How a nanobody meets one face of a YciI family protein

A cysteine on a strand is the most distinctive residue of this site. The target is a YciI family protein from Weeksellaceae, and the binder is a nanobody (VHH). Around that cysteine the target offers a greasy patch, a helix carrying both acidic and basic side chains, and strand backbone that is open to hydrogen bonding. All structures and outcomes here are computed, not measured: the effect of each mutation is inferred from how a structure prediction model scores the interface.

Target sequence: MKYFIVNYTHPDEEGWKKFLQPHIDFLVDCVSKGYIYSSGPIMDSNVRSAMIIFSVESKAEAERLISEDPYTIHGQVGSCTIFEWTPLFGIMSNGTNEIPQELIS
Starting nanobody: QVQLVESGGGLVQAGDSLRLSCAASGRTFNFDFMGWFRQAPGKERERVASILSSDGYIDYADSVKGRFTISRDNAKRTLYLQMNTLKPEDTAVYYCAAMNFNSPMYWGQGTQVTVSS

The two are predicted to dock like this:
Amino acid sequence: MKYFIVNYTHPDEEGWKKFLQPHIDFLVDCVSKGYIYSSGPIMDSNVRSAMIIFSVESKAEAERLISEDPYTIHGQVGSCTIFEWTPLFGIMSNGTNEIPQELIS
Amino acid sequence: QVQLVESGGGLVQAGDSLRLSCAASGRTFNFDFMGWFRQAPGKERERVASILSSDGYIDYADSVKGRFTISRDNAKRTLYLQMNTLKPEDTAVYYCAAMNFNSPMYWGQGTQVTVSS
């Protein structure tokens, strides 16, 4: 199981609001299938933004989920960043609270 | 800077075929996501078809499945949409879109497709 941090921007505020409910429905469905580790708005940003952390087996699976998002379907994504992430520490994390030796090499 | 230019639109009769082309300018045609979107008068822009480069995954809107085919030609730096068995409800402005993840999505200017009954 791998984790992918995805950040969206939504420069069209009206388009963002219009497709917000379909996007929420998509997120709830992903949660029910175990595909989302965590998701929420980015509050201190110059443009409407959100973070979704997918829990999937590959980057290709994360990219497919991005392509199925109603925001992508309706052209409401201004930019989209994606990074593979390993949760090691934190109160929300299922991590080990240790750094694997191979990450130090 | 990336520019996308659509061509191949026009006025056709129901049942006809059209092929849309999207030429990309710039240094590379290495997009992670490419797709065709459309917007009919009074309707929201919607994805028609898309390709993901990572595994070649292709997706279609239900309304066009079996009638439209998306393809890309990396040597010609062109994305295509073959539209068969056109219906009046396919009438829209068609847009090419492309994105590398970690960069902005780029949009073409659009090409009009009008299907009369």

Residues are numbered sequentially along each chain, so the nanobody numbers are not those of an antibody scheme. The cysteine is Cys80 of the target. In the starting model the binder's CDR3 lies against it, CDR2 faces the target's helix around Glu63 and Arg64, and framework residues hold the edge near Lys18 and Ile73. Each design below is compared with the baseline, meaning the best design so far.

Q: The first design carries p.Tyr57Trp + p.Asn102Ser. Binder Tyr57, in CDR2, lies against target Arg64. Binder Asn102, in CDR3, shares a backbone-backbone hydrogen bond with Cys80, touches Thr81 and Phe83, and reaches the backbone of Ile82 with its side chain. Does the double variant hold on to the target more tightly?
A: Seemingly yes, in the prediction, and it becomes the baseline. Trp57 still covers Arg64. Ser102 keeps only the backbone bond to Cys80, while neighboring Phe101 gains one with Ile82. The contacts don't clearly explain the gain, and the two mutations are not separated here.

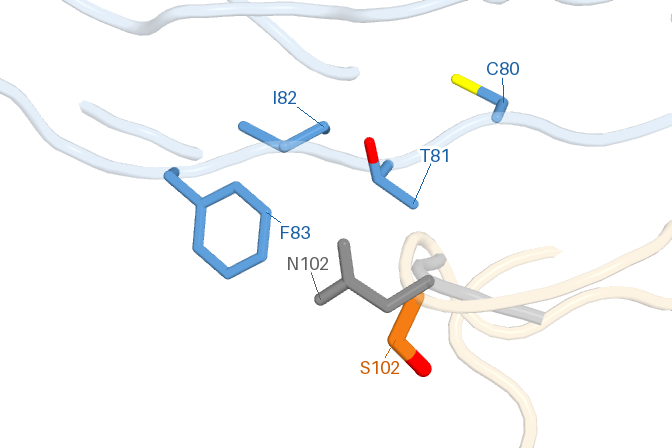
Close-up of p.Asn102Ser near target Cys80, Thr81, Ile82 and Phe83, with the old side chain gray, the new one orange and the target's residues blue. In every panel, a dashed line is a polar contact in that particular model; some don't hold up in repeat predictions, and the text doesn't count them.

Q: Binder Phe101, in CDR3, sits against target Glu63, Ile66, Cys80 and Ile82, and its backbone bonds with that of Ile82. Is predicted binding gained or reduced with p.Phe101Leu?
A: Reduced, by a large margin, so the baseline stays. The model no longer places Leu101 reliably, so its contacts can't be read. Leucine is greasy too, so a likely reason is that this pocket needs the larger, flat aromatic ring.

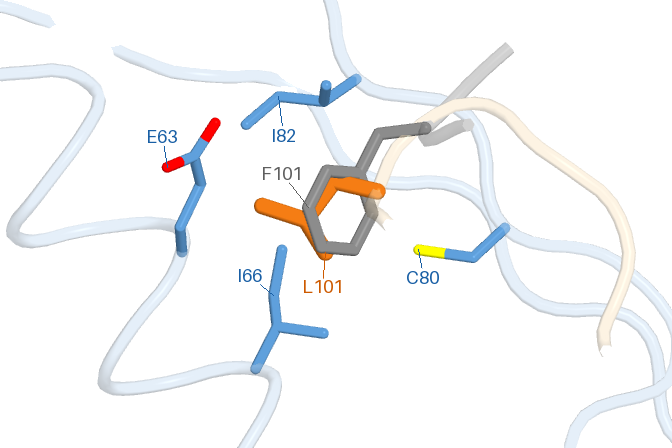
Close-up of p.Phe101Leu near target Glu63, Ile66, Cys80 and Ile82.

Q: Trp57 of the binder now lies against target Arg64. Does p.Trp57Tyr, which restores the starting residue, reduce the binder's modelled affinity for the target?
A: No, it leaves it about as is, and the baseline keeps Trp57. Tyr57 covers Arg64 as well, probably because either aromatic ring can rest against that side chain. It also suggests that p.Asn102Ser accounts for most of the first design's gain.

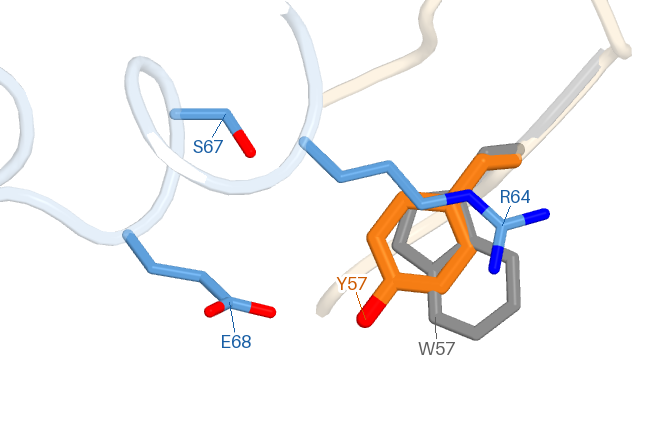
Close-up of p.Trp57Tyr near target Arg64, Ser67 and Glu68.

Q: Two CDR2 acids change in p.Asp55Tyr + p.Asp59Ile. Binder Asp55 forms a salt bridge with target Arg64, and binder Asp59 only grazes Ser67. In what direction, if any, would this pair move predicted binding to the target?
A: Downward, and far; the baseline stays. Tyr55 now leans on Ala60, and Ile59 still only grazes Ser67. The lost salt bridge is a plausible cause, though the pair was tried together and Asp59 can't be ruled out.

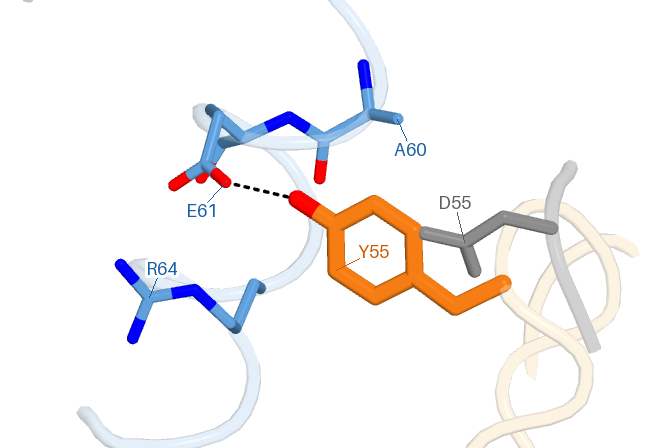
Close-up of p.Asp55Tyr near target Ala60, Glu61 and Arg64.

Q: In CDR1, binder Asn30 has no steady contact with the target, while binder Asp32 sits near Glu63, negative beside negative. If you have time, could you check for me whether p.Asn30Asp + p.Asp32Asn gives the target a stronger partner than the baseline?
A: Yes, a stronger partner by prediction, and both mutations are carried forward. Asn32 touches Glu63 lightly and Asp30 still makes no steady contact. Removing the like-charge clash at position 32 probably helps, but the two mutations are not tested apart.

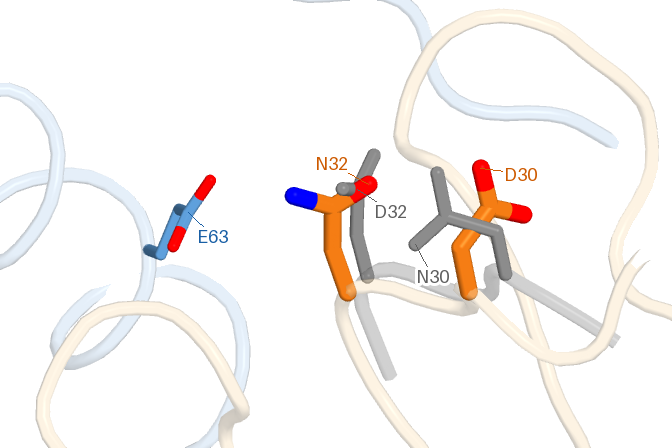
Close-up of p.Asp32Asn and p.Asn30Asp near target Glu63.

Q: Two neighbors in CDR2 change in p.Ser54Ala + p.Asp55Ile. Binder Ser54 hydrogen-bonds to target Glu63, and binder Asp55 rests on Ala60 while pairing its charge with Arg64. Does the double mutation hurt the binder's predicted binding?
A: Yes, it hurts binding, plainly though not drastically, and the baseline stays. Ala54 makes only slight contact with Ala60 and Glu63, and Ile55 lies against Arg64 without a charge to offer. Asn32 picks up a hydrogen bond to Glu63, which evidently doesn't make up the difference. Loss of polar partners on the helix is the likely reason, shared between the two positions.

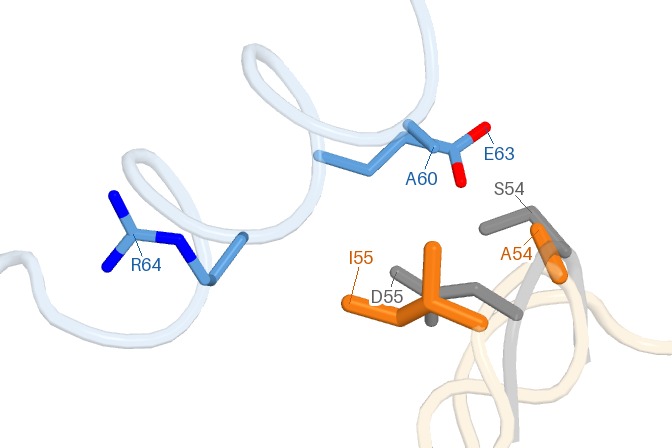
Close-up of p.Asp55Ile and p.Ser54Ala near target Ala60, Glu63 and Arg64.

Q: Binder Ser103, in CDR3, makes only light contact with target Ser79 and Cys80. Does the p.Ser103Gly variant hold on to the target more tightly?
A: Seemingly yes, according to the model, and Gly103 joins the baseline. It forms a backbone-backbone hydrogen bond with Cys80 that Ser103 lacked. Glycine, having no side chain, probably lets the loop settle closer to the strand.

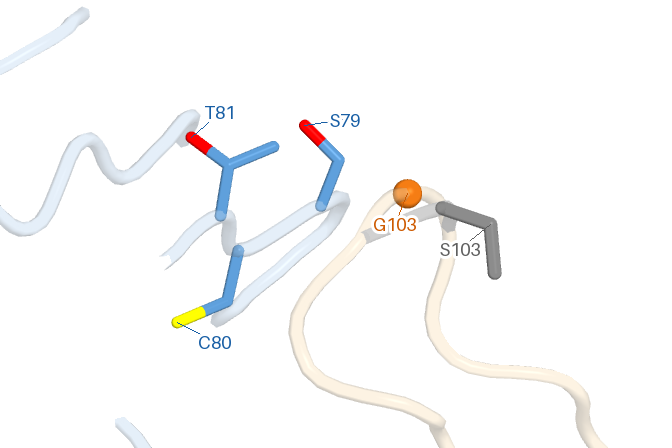
Close-up of p.Ser103Gly near target Ser79, Cys80 and Thr81.

Q: The next design joins CDR2 and CDR3 mutations, p.Leu52Val + p.Ser102Gly. Binder Leu52 lies against target Glu63 and Arg64, and binder Ser102 bonds backbone to backbone with Cys80. Is predicted binding gained or reduced?
A: Reduced, and heavily; the baseline stays. Neither new residue is placed with confidence, so the contacts give no explanation. Valine is smaller than leucine and may fill the space over the helix less well, but the loss can't be assigned to one mutation.

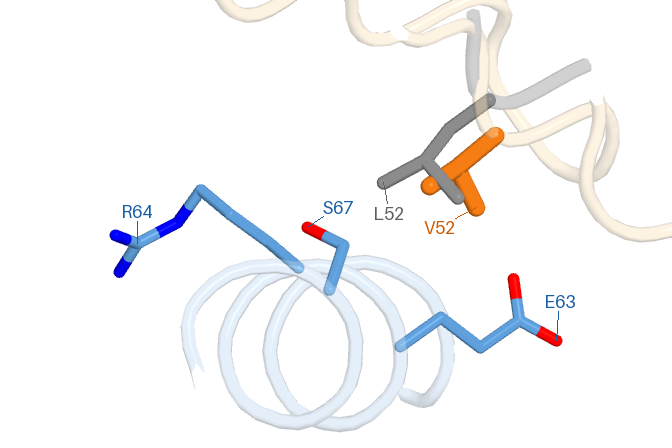
Close-up of p.Leu52Val near target Glu63, Arg64 and Ser67.

Q: Two aromatic residues become polar in p.Phe33Gln + p.Phe101Asp. Binder Phe33, in CDR1, covers target Ser67 and Thr72; binder Phe101 fills the patch of Glu63, Ile66, Cys80 and Ile82. Does this pair reduce the binder's predicted affinity for the target?
A: Yes, it reduces it greatly, so the baseline is unchanged. Gln33 makes only faint contacts. Asp101 gains a salt bridge with Lys59 and keeps its backbone bond to Ile82, but loses Ile66 and Cys80. A charge is probably a poor substitute for a greasy ring here, even with a new partner.

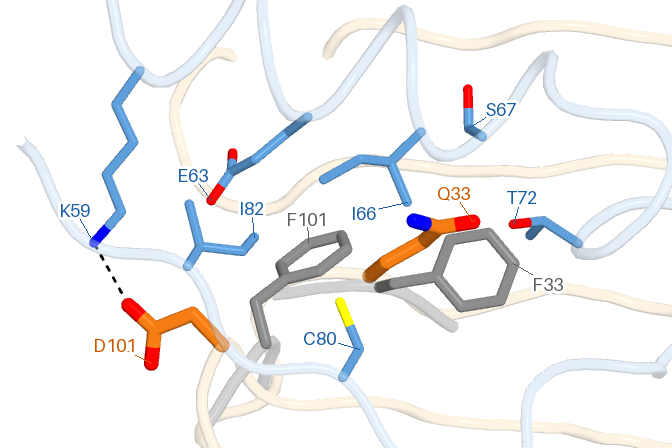
Close-up of p.Phe101Asp and p.Phe33Gln near target Lys59, Glu63, Ile66, Ser67, Thr72, Cys80 and Ile82.

Q: Binder Ser54 hydrogen-bonds to target Glu63, and binder Gly103 bonds through its backbone to Cys80. In what direction, if any, would p.Ser54Lys + p.Gly103Tyr move predicted binding to the target?
A: Downward, by a wide margin, and the baseline stays. The model gives no trustworthy position for either new side chain. A bulky tyrosine may not fit where glycine lies close to the strand, but the lysine could share the blame.

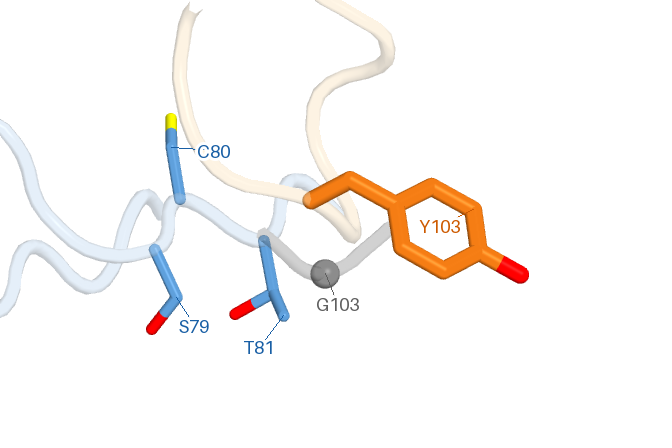
Close-up of p.Gly103Tyr near target Ser79, Cys80 and Thr81.

Q: Binder Ser54 changes alone this time, from its hydrogen bond with target Glu63. If you have time, could you check for me whether p.Ser54Thr gives the target a stronger partner than the baseline?
A: No, a roughly equivalent one by prediction, so Ser54 remains. Thr54 keeps the hydrogen bond to Glu63 and adds contact with Ala60. Threonine is also small and carries a hydroxyl, which probably explains why it serves equally well.

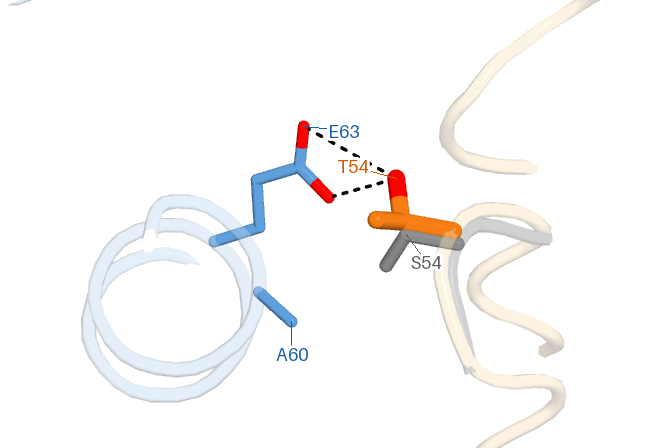
Close-up of p.Ser54Thr near target Ala60 and Glu63.

Q: p.Trp57Tyr returns, now on a baseline that has Asp30, Asn32 and Gly103. Binder Trp57 still covers target Arg64. Does the mutation hurt the binder's predicted binding?
A: No, binding is essentially unchanged, and the baseline keeps Trp57. Tyr57 again lies against Arg64, while Leu52 picks up contact with Ser67. As before, either large aromatic residue seems to suit this spot.

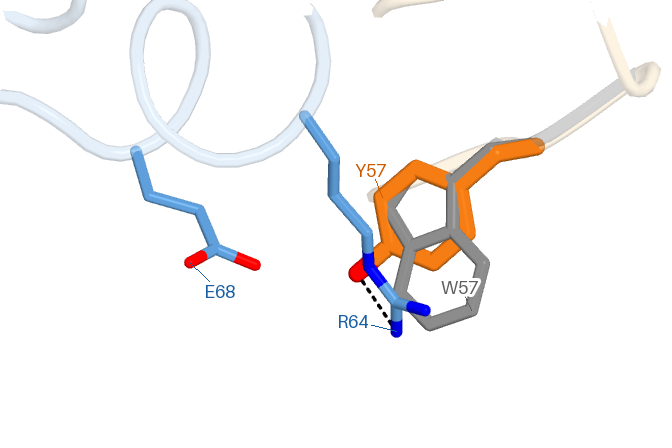
Close-up of p.Trp57Tyr near target Arg64 and Glu68.

Q: Two CDR3 residues that bond through their backbones change in p.Gly103Tyr + p.Met105Val. Binder Gly103 pairs with target Cys80, and binder Met105 with Gly78. Does the double variant hold on to the target more tightly?
A: Seemingly not; its predicted grip loosens badly, and the baseline stays. Neither new residue has a dependable position, so the fate of the backbone bonds is unknown. Tyrosine's bulk at position 103 is again a reasonable suspect, with valine's part unresolved.

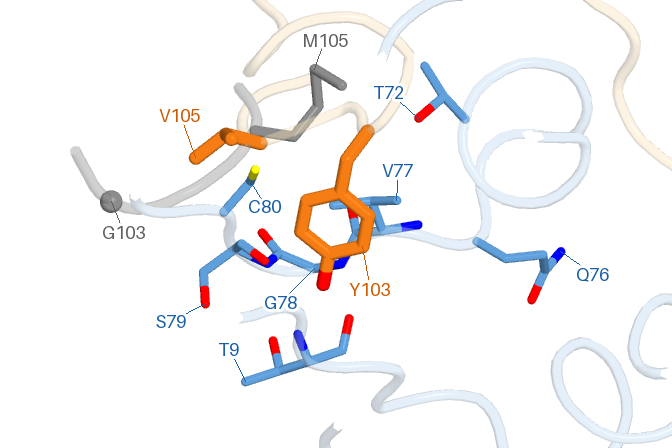
Close-up of p.Gly103Tyr and p.Met105Val, the variant laid onto the earlier design's pose, near target Thr9, Thr72, Gln76, Val77, Gly78, Ser79 and Cys80.

Q: Here p.Ser54Arg + p.Phe101Asn replaces the binder's serine that bonds to target Glu63 and the phenylalanine set against Glu63, Ile66, Cys80 and Ile82. Is predicted binding gained or reduced?
A: Reduced, and by a lot; the baseline stays. Both new residues are placed too uncertainly to interpret. Asparagine is small and polar, so it probably can't replace the ring in the greasy patch, though arginine may add to the damage.

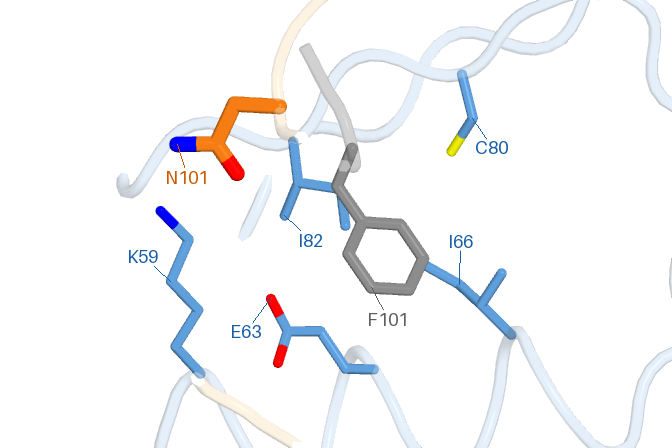
Close-up of p.Phe101Asn near target Lys59, Glu63, Ile66, Cys80 and Ile82.

Q: Binder Phe33 covers target Ser67 and Thr72, and binder Asp55 touches Ala60 and forms the salt bridge with Arg64. Does p.Phe33Asn + p.Asp55Phe reduce the binder's predicted affinity for the target?
A: Yes, it reduces it severely, leaving the baseline in place. No reliable contacts emerge for Asn33 or Phe55. The design gives up an aromatic ring at one position and a negative charge at the other; either loss could matter, and they can't be told apart.

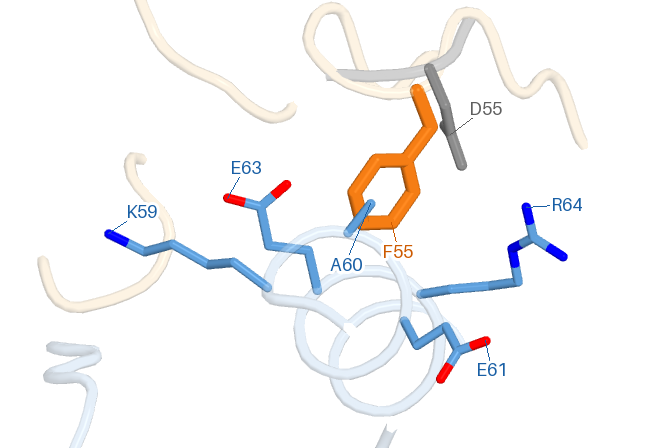
Close-up of p.Asp55Phe, the variant laid onto the earlier design's pose, near target Lys59, Ala60, Glu61, Glu63 and Arg64.

Q: Binder Asn32 brushes target Glu63, and binder Asp55 rests on Ala60 and pairs with Arg64. In what direction, if any, would p.Asn32Leu + p.Asp55Asn move predicted binding to the target?
A: Downward, and strongly so; the baseline stays. Leu32 leans more fully on Glu63, and Asn55 still touches Ala60 but has no salt bridge. Asparagine is close to aspartate in size, so the missing charge is a likely factor, although Leu32 changes too.

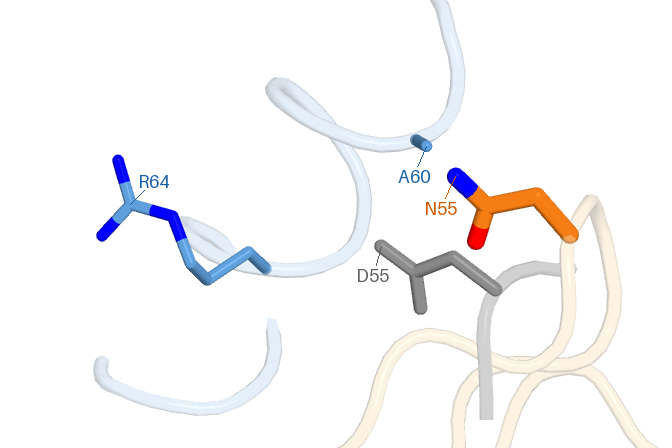
Close-up of p.Asp55Asn near target Ala60 and Arg64.

Q: Binder Phe33 lies over target Ser67 and Thr72, while binder Met99, in CDR3, makes slight contact with Ile66 and Cys80. If you have time, could you check for me whether p.Phe33Lys + p.Met99Gly gives the target a stronger partner than the baseline?
A: No, a much weaker one by prediction, and the baseline holds. The model settles on no clear position for either residue. Swapping a greasy ring for a charged chain at position 33 probably costs contact, but glycine at position 99 is not tested separately.

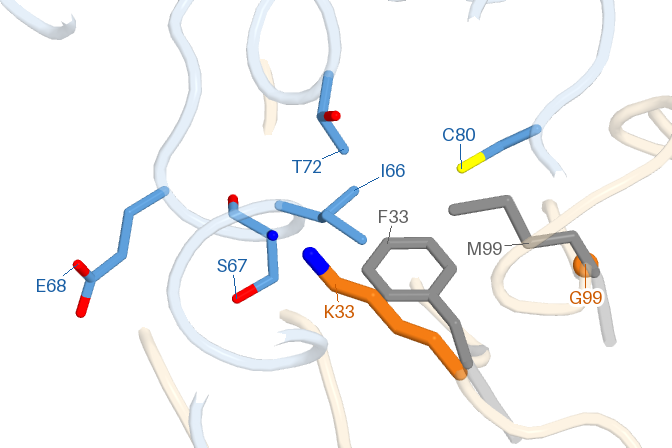
Close-up of p.Phe33Lys and p.Met99Gly, the variant laid onto the earlier design's pose, near target Ile66, Ser67, Glu68, Thr72 and Cys80.

Q: The last design is p.Trp57His + p.Gly103Ser. Binder Trp57 covers target Arg64, and binder Gly103 bonds backbone to backbone with Cys80. Does the pair hurt the binder's predicted binding?
A: Yes, it hurts binding, plainly rather than drastically. His57 still lies against Arg64, but Ser103 loses the backbone bond and only skims Ser79 and Cys80. Since p.Ser103Gly helped on its own, its reversal probably explains at least part of the loss; what histidine adds is unclear.

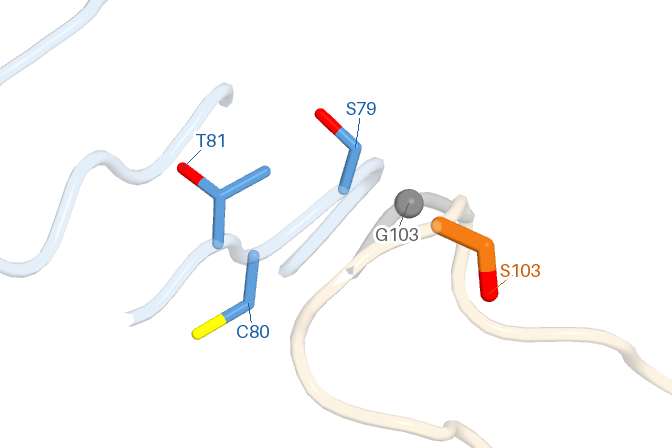
Close-up of p.Gly103Ser near target Ser79, Cys80 and Thr81.

The best design is therefore the baseline set by p.Ser103Gly. It differs from the start by p.Asn30Asp, p.Asp32Asn, p.Tyr57Trp, p.Asn102Ser and p.Ser103Gly, and is predicted to bind far better than the starting nanobody.

Final nanobody: QVQLVESGGGLVQAGDSLRLSCAASGRTFDFNFMGWFRQAPGKERERVASILSSDGWIDYADSVKGRFTISRDNAKRTLYLQMNTLKPEDTAVYYCAAMNFSGPMYWGQGTQVTVSS

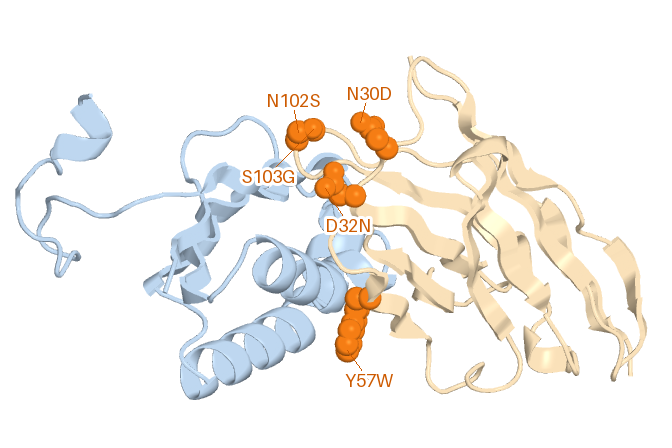
The whole final complex, target pale blue and binder pale orange, with the side chains that differ from the start as orange spheres.

What does this target want from a binder? The predictions favor a large aromatic ring at binder position 101, set against target Ile66, Cys80 and Ile82. Leucine alone fails there, and aspartate and asparagine fail in company. Phenylalanine at position 33 also looks valuable over Ser67 and Thr72, though its replacements were always paired with another mutation.

Beside the ring, CDR3 should run close along the target's strand. Serine at 102 and glycine at 103 both bond through their backbones to Cys80, and Met105 does so to Gly78. Glycine beats serine at 103, and tyrosine there appears in two poor designs, so bulk is best avoided.

Over the helix, the predictions favor a negative charge at position 55 for Arg64, a small hydroxyl residue at 54 for Glu63, and tryptophan or tyrosine at 57. Every design lacking Asp55 does worse, though never as a single mutation. Near Glu63, a negative charge at position 32 is probably worth avoiding. The framework contacts, including the Glu44 salt bridge with Lys18, persist in the final model but are never tested, so keeping them is the cautious choice.